Fitting an antibody to a Pseudoalteromonas antitoxin domain

A binder at this site had to cover a largely hydrophobic surface without stranding the polar groups scattered across it. The target, an antitoxin Xre/MbcA/ParS-like toxin-binding domain-containing protein from Pseudoalteromonas, presented aromatic and aliphatic side chains on helices and loops, mixed with charges, amides and exposed backbone. All structures and binding outcomes here came from computation, and none was measured in the laboratory.

Target sequence: MSQEQDAWEKFLSLCQKGFISCTFSDELTEVCGGDANVASVVYYHNKDNALKWMRSKVPALKDKTPAFCARSDMPLLKTVLMSFPC

Starting antibody Fv: VH: EVQLVESGGGLIQPGGSLRLSCVVSGFTVSESPISWIRQAPGKGLEWVSVILLRDITLYADSVKGRFTISRDSSQNTLYLQMNSLRAEDTAVYYCARRFFFSTAWGQGTLVTVSS VL: DIQMTQSPSPLSASVGDRVTITCQASQDVNYHLNWYQQKPGKAPKLLIHDATSLQAGVPSRFSGSGSGTDFTFTISSLQPEDIATYYCQQSTLQGSTFGGGTKVEIK

This is the structural model for those sequences.
């Protein structure tokens, strides 16, 4: 298991703890393509603005929305989430 | 332990070109975002550029079109190619890594652009 | 680029004082706002990420609040070792911008 994968798992564990308190977690998970782990990371960085961020164009995503990438290029979305905050 | 060491700074005339290097150790240069940040003498911090995973690059408006960030995994080195240099580009240039909540900065390299 | 307006600059306070520094963004940056501390001759040190989240090992007297365009950084009880310049930084994945900095001095 790579050093980066270990760091991702530790960070994900932190995000999962915070996600328990998310009152819109089902909707956010759906917009994240059904991936609750991705949703928890999006929530960690964006908090109550997470749904808004998922629907906003992001230059690091080649000006696509995170929601679009969750359906069409999940690896790109995950790559950008691993770069957050930069 | 994570270390970043900048080099390549020096005195250059306006309109000239210079390439900065940032040799990293304790991690692979391609495995995390790495930024260039500069600080003019006696002034504040100014973000310059970042290279993200999958070689996604972003630039400050003040350098866009003149500066190019890149990396070479075989040498474990980040680069900043600076073209069409101006007096306002005079600064100490730092490379910095953010990996989740870990941060590391180099010591900086001075670039002076003057006649 | 998003402009970050930071105030006050400079700031003088006594040991034990509550210190408050603000940043205003020219457009909505969500929670994507960091606070750095820079001491003379040193590289900046990240204190707070994502507006409110304290870095590991950073004393609890440091805190951050806000979202959107208005952000606050607070030192609850200023210590002599807190003499430094403090910067806010927005980082929204469309680029980044630092505030102008606030030099904190002891009276």
């Amino acid at each position: 298991m790579s050093q980066e994968q270990d760091a991702w798992e530790k960070f994900l564990s932190l995000c999962q703890k915070g996600f328990i308190s998310c009152t819109f977690s089902d909707e956010l998970t759906e917009v994240c393509g059904g991936d609750a782990n991705v949703a928890s990371v999006v929530y960690y960085h964006n908090k109550d603005n997470a749904l808004k961020w998922m629907r906003s164009k992001v230059p690091a995503l080649k000006d696509k929305t995170p929601a679009f990438c969750a359906r069409s290029d999940m690896p790109l979305l995950k790559t950008v989430l691993m770069s957050f905050p930069c | 332990e994570v270390q970043l060491v900048e080099s390549g700074g020096g005195l250059i005339q306006p309109g000239g070109s210079l390439r900065l290097s940032c040799v990293v150790s304790g991690f692979t240069v391609s495995e995390s975002p790495i930024s260039w940040i500069r600080q003019a003498p006696g002034k504040g911090l100014e973000w310059v550029s970042v290279i993200l995973l999958r070689d996604i690059t972003l630039y400050a408006d003040s350098v866009k079109g003149r500066f190019t960030i890149s990396r070479d995994s075989s040498q474990n080195t980040l680069y900043l190619q600076m073209n069409s240099l101006r007096a306002e580009d005079t600064a100490v240039y730092y490379c910095a890594r953010r990996f989740f909540f870990s941060t590391a900065w180099g010591q900086g390299t001075l670039v002076t652009v003057s006649s | 680029d998003i402009q970050m307006t930071q105030s006050p600059s400079p700031l003088s306070a006594s040991v034990g004082d509550r210190v408050t520094i603000t940043c205003q963004a020219s457009q909505d940056v969500n929670y994507h706002l960091n606070w750095y501390q820079q001491k003379p001759g040193k590289a900046p040190k990240l204190l707070i990420h994502d507006a409110t989240s304290l870095q590991a090992g950073v004393p609890s007297r440091f805190s951050g609040s806000g979202s959107g365009t208005d952000f606050t950084f607070t030192i609850s009880s200023l210590q002599p070792e807190d003499i430094a310049t403090y910067y806010c930084q927005q980082s929204t994945l469309q680029g980044s911008t630092f505030g102008g900095g606030t030099k904190v001095e002891i009276k």

Numbering runs sequentially along each chain. Antibody residues are marked heavy or light, and unmarked residues belong to the target. Each variant was compared with its parent, the best design up to that point.

The first variant combined heavy Phe100 to Lys, light Asp28 to Trp, light Asp50 to Thr and light Gln94 to Tyr, and predicted affinity decreased. In the parent, heavy Phe100 lay against Ala7, Trp8 and Phe11, and light Asp28 formed a salt bridge with Lys52. Placing a charge on that nonpolar patch or removing the ion pair could have been costly, but the variant could not be positioned reliably, so the cause remained uncertain.

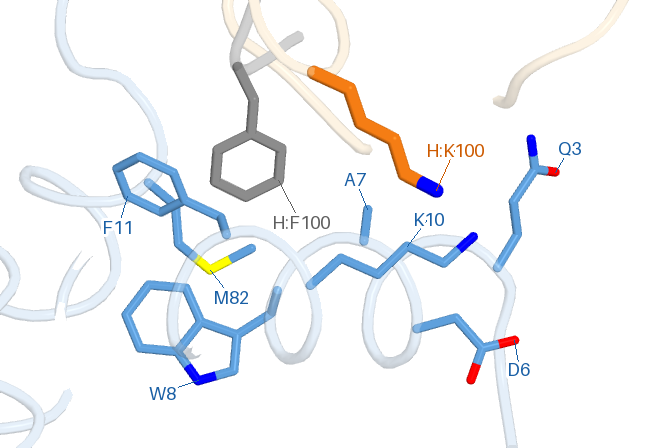
Heavy Phe100 to Lys is overlaid on the parent's pose near Ala7, Trp8 and Phe11, with the old side chain gray, the new one orange and the target's residues blue. The close-ups each come from a single predicted structure, whose polar contacts are dashed; a bond that most other predictions lack is treated as absent in the text.

Changing heavy Arg54 to Ile gave a predicted loss. Arginine had rested on Thr79, whereas isoleucine only grazed Leu76 and Thr79, and neighboring heavy Leu53 lost its contact with Met82. The branched side chain may have fitted this spot poorly.

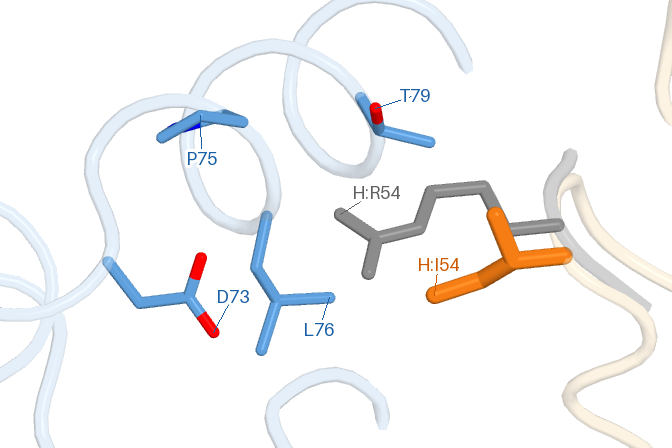
Heavy Arg54 to Ile is shown beside Leu76 and Thr79.

Together, heavy Glu31 to Asp, heavy Pro33 to Thr, heavy Arg98 to Ser and light Asp28 to Glu left predicted affinity about the same. Heavy Asp31 kept a negative charge near Glu4, heavy Thr33 loosened the packing on Ser83 and Cys86, and heavy Ser98 touched Cys86 where arginine had touched Pro85. Light Glu28 lacked the salt bridge to Lys52, suggesting that this pair was dispensable. The parent was retained.

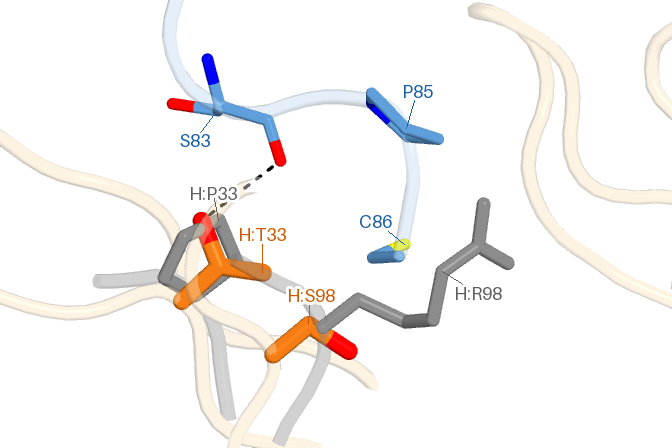
Heavy Pro33 to Thr and heavy Arg98 to Ser appear with Ser83, Pro85 and Cys86.

With light Leu93 to Phe, predicted affinity increased. Leucine had packed against Val80 and Phe84 and shared a backbone hydrogen bond with Ala60. Phenylalanine gave up that bond in this model but also reached His45, Trp53, Val58 and Leu81. Its flat ring probably suited a hydrophobic pocket partly lined with other rings. Elsewhere, heavy Arg97 gained a salt bridge with Glu4. This variant became the parent.

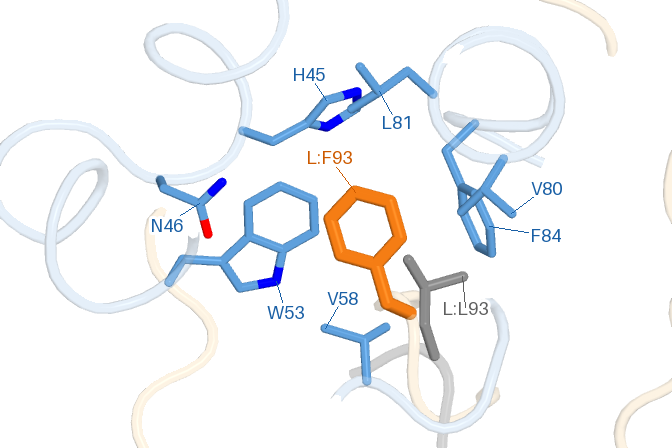
Light Leu93 to Phe is shown among His45, Trp53, Val58, Val80, Leu81 and Phe84.

A variant carrying heavy Phe27 to Thr, heavy Leu52 to Ser, light Asp50 to Ser and light Phe93 to Leu came out behind in the prediction. Heavy Thr27 gained a hydrogen bond to Glu4, and light Ser50 preserved one to Tyr44. However, heavy Ser52 lost leucine's packing on Ser83 and Phe84, light Leu93 retreated to Val80 and Phe84, and the antibody shifted on the target. The added polar contact apparently could not offset the lost packing.

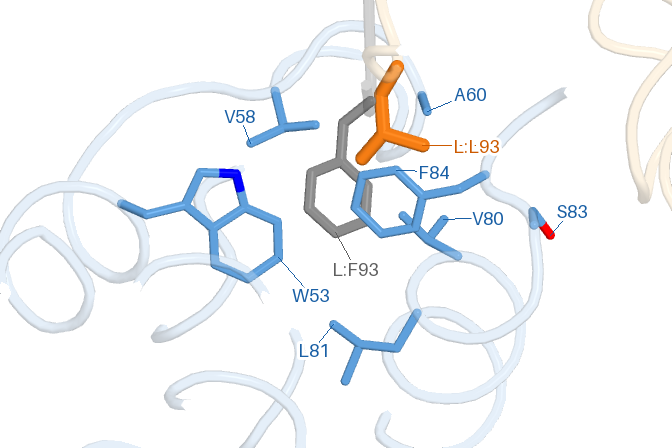
Light Phe93 to Leu is shown near Trp53, Val80, Leu81 and Phe84.

Heavy Phe100 to Gly was expected to hurt binding. The ring had covered Ala7, Trp8 and Phe11, while glycine made no lasting contact, and heavy Phe101 also came away from Leu14. Removing the side chain probably left a gap and loosened the loop.

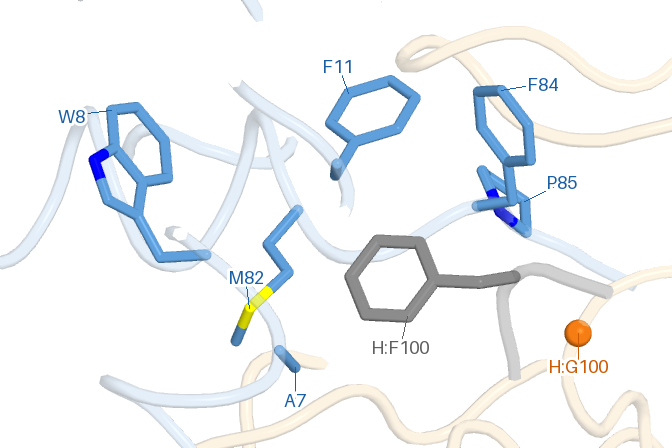
Heavy Phe100 to Gly is shown facing Ala7, Trp8 and Phe11.

Heavy Leu53 to Tyr made little difference to the prediction and was not kept. Tyrosine preserved the packing on Met82 and the backbone hydrogen bond to Ser83, and added packing on Ser83. Elsewhere, light Asp28 gained a hydrogen bond to Asn49 while heavy Arg97 lost its salt bridge. The position seemed to tolerate a ring without rewarding it.

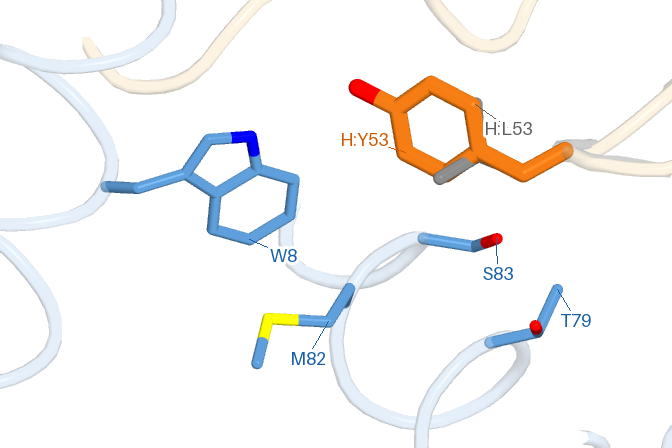
Heavy Leu53 to Tyr appears next to Met82 and Ser83.

Heavy Val50 to Gln made the antibody less likely to bind, by the model. Valine had only brushed Cys86, and glutamine did little more at Phe84 and Cys86. Meanwhile heavy Pro33, heavy Arg98 and heavy Phe101 lost their packing on Cys86, Pro85 and Leu14, respectively. The longer, polar side chain may have disturbed the surrounding loops.

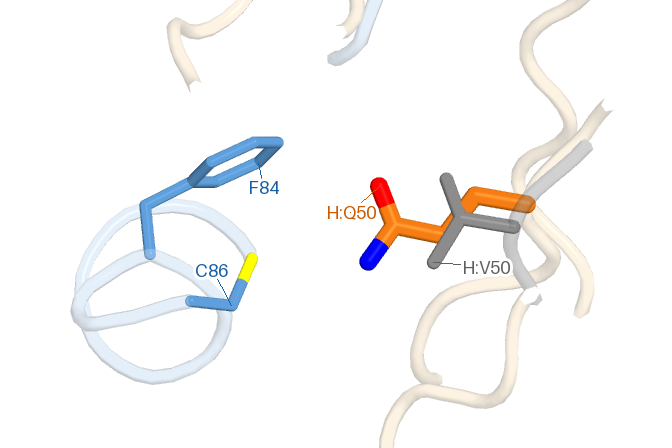
Heavy Val50 to Gln is shown with Phe84 and Cys86.

Light His32 to Asn brought a predicted gain and was carried forward. Both residues hydrogen bonded to the backbone of His45, although only histidine packed against that residue. The smaller amide may have made the bond with less crowding, and light Asp28 also gained a hydrogen bond to Asn49.

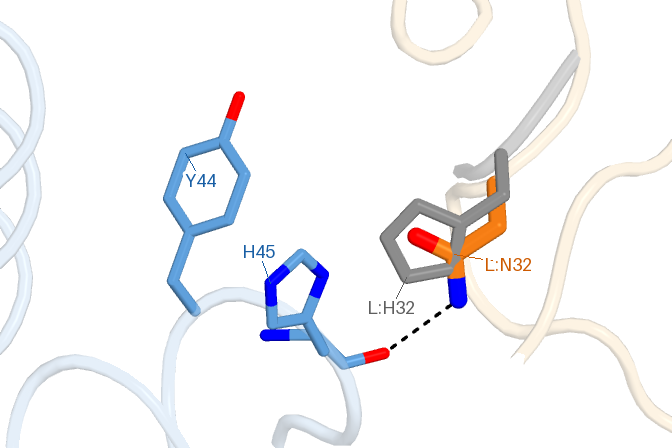
Light His32 to Asn is shown beside Tyr44 and His45.

When heavy Arg54 to Leu, heavy Phe100 to His, light Phe93 to Leu and light Gln94 to Tyr were combined, predicted affinity decreased sharply. The changes affected the parent's contacts with Thr79, the patch around Phe11, the Trp53 pocket and Pro59 all at once. No dependable pose emerged, and the loss could not be assigned to any one change.

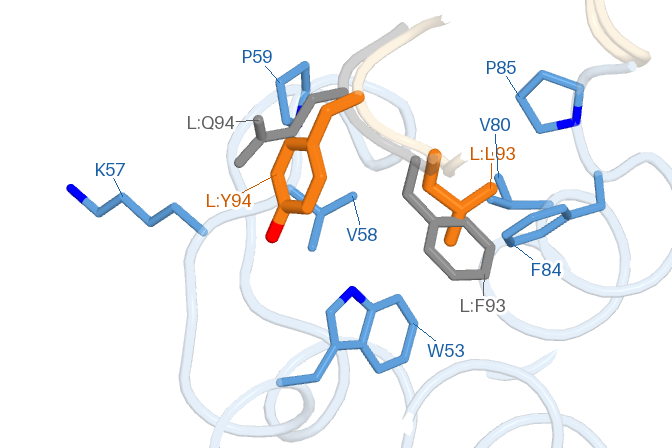
Light Phe93 to Leu and light Gln94 to Tyr appear with Trp53, Pro59, Val80 and Phe84.

Heavy Glu31 to Ser came out ahead in the prediction. Glutamate had held its negative charge close to that of Glu4, while serine kept the packing and added a hydrogen bond. Exchanging repulsion for a neutral donor was the likely benefit, and this variant became the parent.

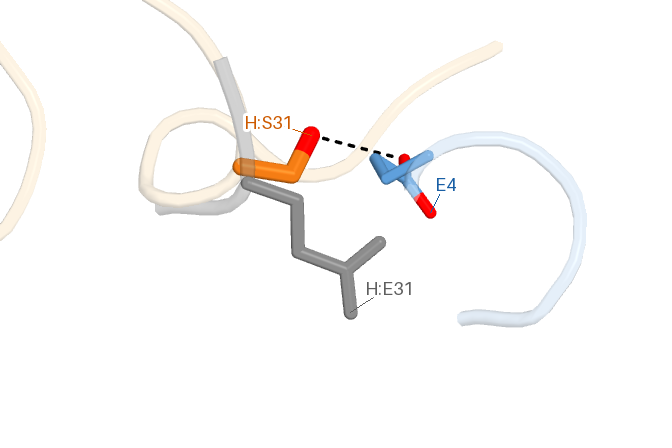
Heavy Glu31 to Ser is shown opposite Glu4.

Predicted affinity decreased with heavy Arg54 to Phe. In this parent, arginine both packed on Thr79 and hydrogen bonded to it, and phenylalanine kept only the packing. Bulk without a polar partner for the threonine may have been unfavorable.

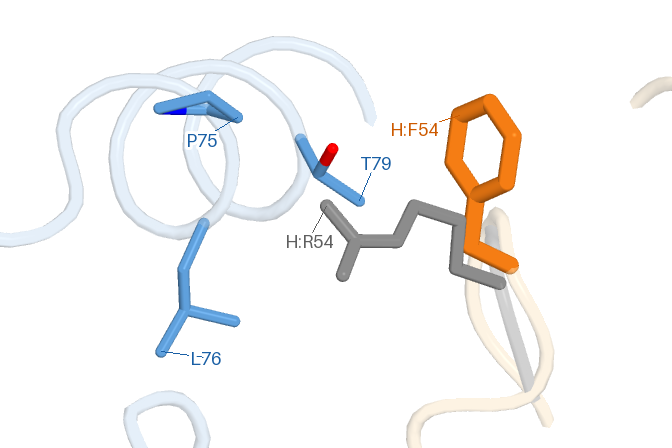
Heavy Arg54 to Phe is shown near Pro75, Leu76 and Thr79.

Light Val29 to Ile left the prediction essentially unchanged, and the parent stood. Neither side chain made sustained contact with the target, so the extra carbon presumably had little to act on.

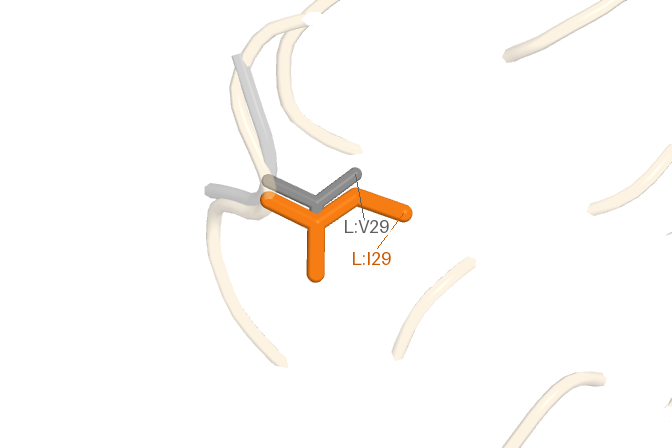
Light Val29 to Ile is shown with no target residue near enough to draw.

Light Phe93 to Met produced a large predicted loss. Methionine nevertheless touched His45, Trp53, Val80, Leu81 and Phe84, just as the ring had, and added a backbone hydrogen bond with Ala60. The contacts did not explain the result. Possibly a flexible chain filled the pocket less well than a rigid ring.

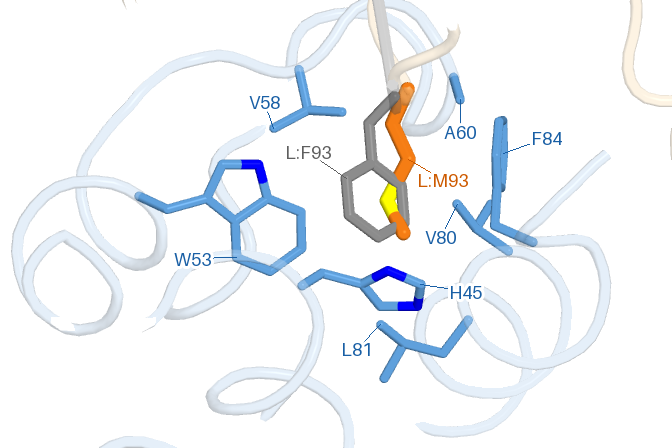
Light Phe93 to Met is shown among His45, Trp53, Val80, Leu81 and Phe84.

The combination of heavy Ser31 to Glu, heavy Arg54 to Leu, heavy Phe99 to Gly and light Phe93 to Leu fell far behind in the prediction. Hydrogen bonds to Glu4 and Thr79 disappeared, heavy Gly99 lost the ring's packing on Glu4 and Ala7, and light Leu93 no longer reached His45, Trp53 or Leu81. Two of these changes undid earlier predicted gains, which probably contributed.

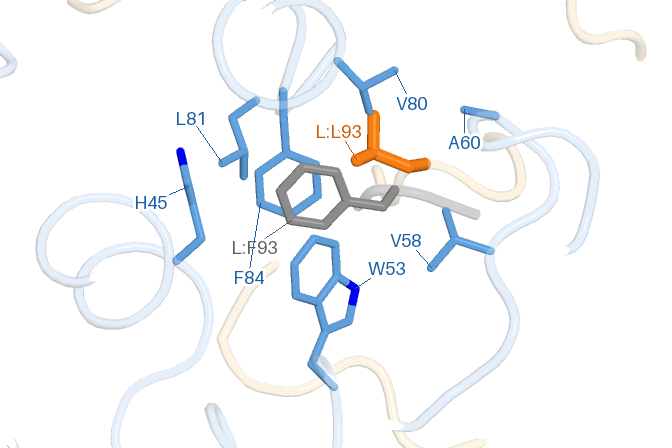
Light Phe93 to Leu appears with His45, Trp53, Val80, Leu81 and Phe84.

Heavy Arg54 to Gly, heavy Phe100 to His, light Tyr31 to Glu and light Thr52 to Ser were together expected to help, and all were kept. Heavy His100 gave up packing on Ala7, Trp8 and Phe84 but stayed against Phe11 and Pro85. It hydrogen bonded to the backbone of Met82 and Phe84, and its own backbone bonded to that of Pro85. A ring with polar nitrogens plausibly suited this border between hydrophobic side chains and exposed peptide groups.

Heavy Gly54 scarcely reached Thr79, while heavy Ile56 gained contact with Leu76. Light Glu31 packed on Lys47 as tyrosine had, light position 52 stayed off the target, and heavy Ser31 lost its hydrogen bond to Glu4. No single change could be credited, particularly as heavy His100 had also appeared in a variant with a large predicted loss.

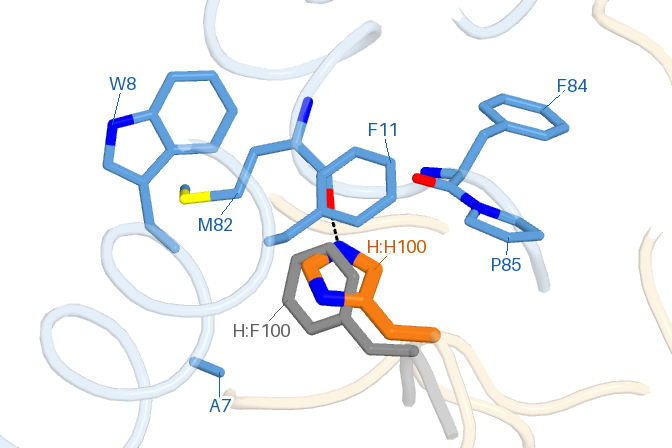
Heavy Phe100 to His is shown with Phe11, Met82, Phe84 and Pro85.

This variant was the best overall, with a confidently modelled interface and a large predicted gain over the start. It carried heavy Ser31, Gly54 and His100, and light Glu31, Asn32, Ser52 and Phe93.

Final sequence: VH: EVQLVESGGGLIQPGGSLRLSCVVSGFTVSSSPISWIRQAPGKGLEWVSVILLGDITLYADSVKGRFTISRDSSQNTLYLQMNSLRAEDTAVYYCARRFHFSTAWGQGTLVTVSS VL: DIQMTQSPSPLSASVGDRVTITCQASQDVNENLNWYQQKPGKAPKLLIHDASSLQAGVPSRFSGSGSGTDFTFTISSLQPEDIATYYCQQSTFQGSTFGGGTKVEIK

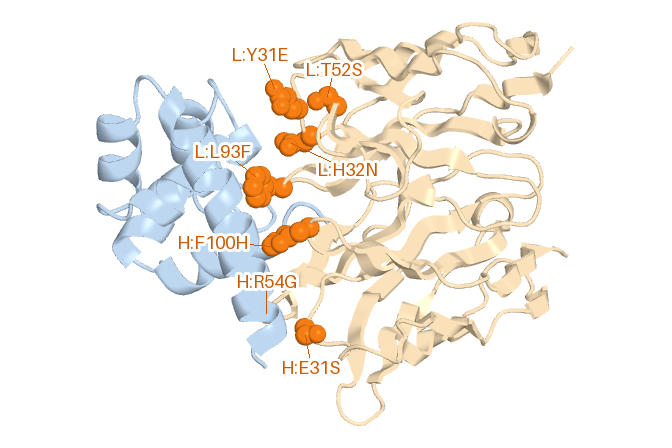
The final complex shows the target in pale blue, the antibody in pale orange and the side chains that differ from the start as orange spheres.

The predictions favored, most clearly, an aromatic ring at light 93, where phenylalanine outperformed leucine and methionine in the pocket around Trp53, Val80 and Phe84. They also favored a small neutral residue at heavy 31 beside Glu4, and a compact amide at light 32 for the backbone of His45. At heavy 100, phenylalanine or histidine covered Phe11, with histidine also bonding to the target's backbone. The modelled interface further rested on heavy Leu52, Leu53, Phe99 and Phe101 for packing, and on light Asp28, Asn30, Asp50 and Ser91 for hydrogen bonds.

The predictions argued against an acid facing Glu4, glycine at heavy 100, glutamine at heavy 50, and isoleucine or phenylalanine at heavy 54, although the best design managed with glycine there. Overall, they favored rings on the target's hydrophobic patches and small polar groups along their edges.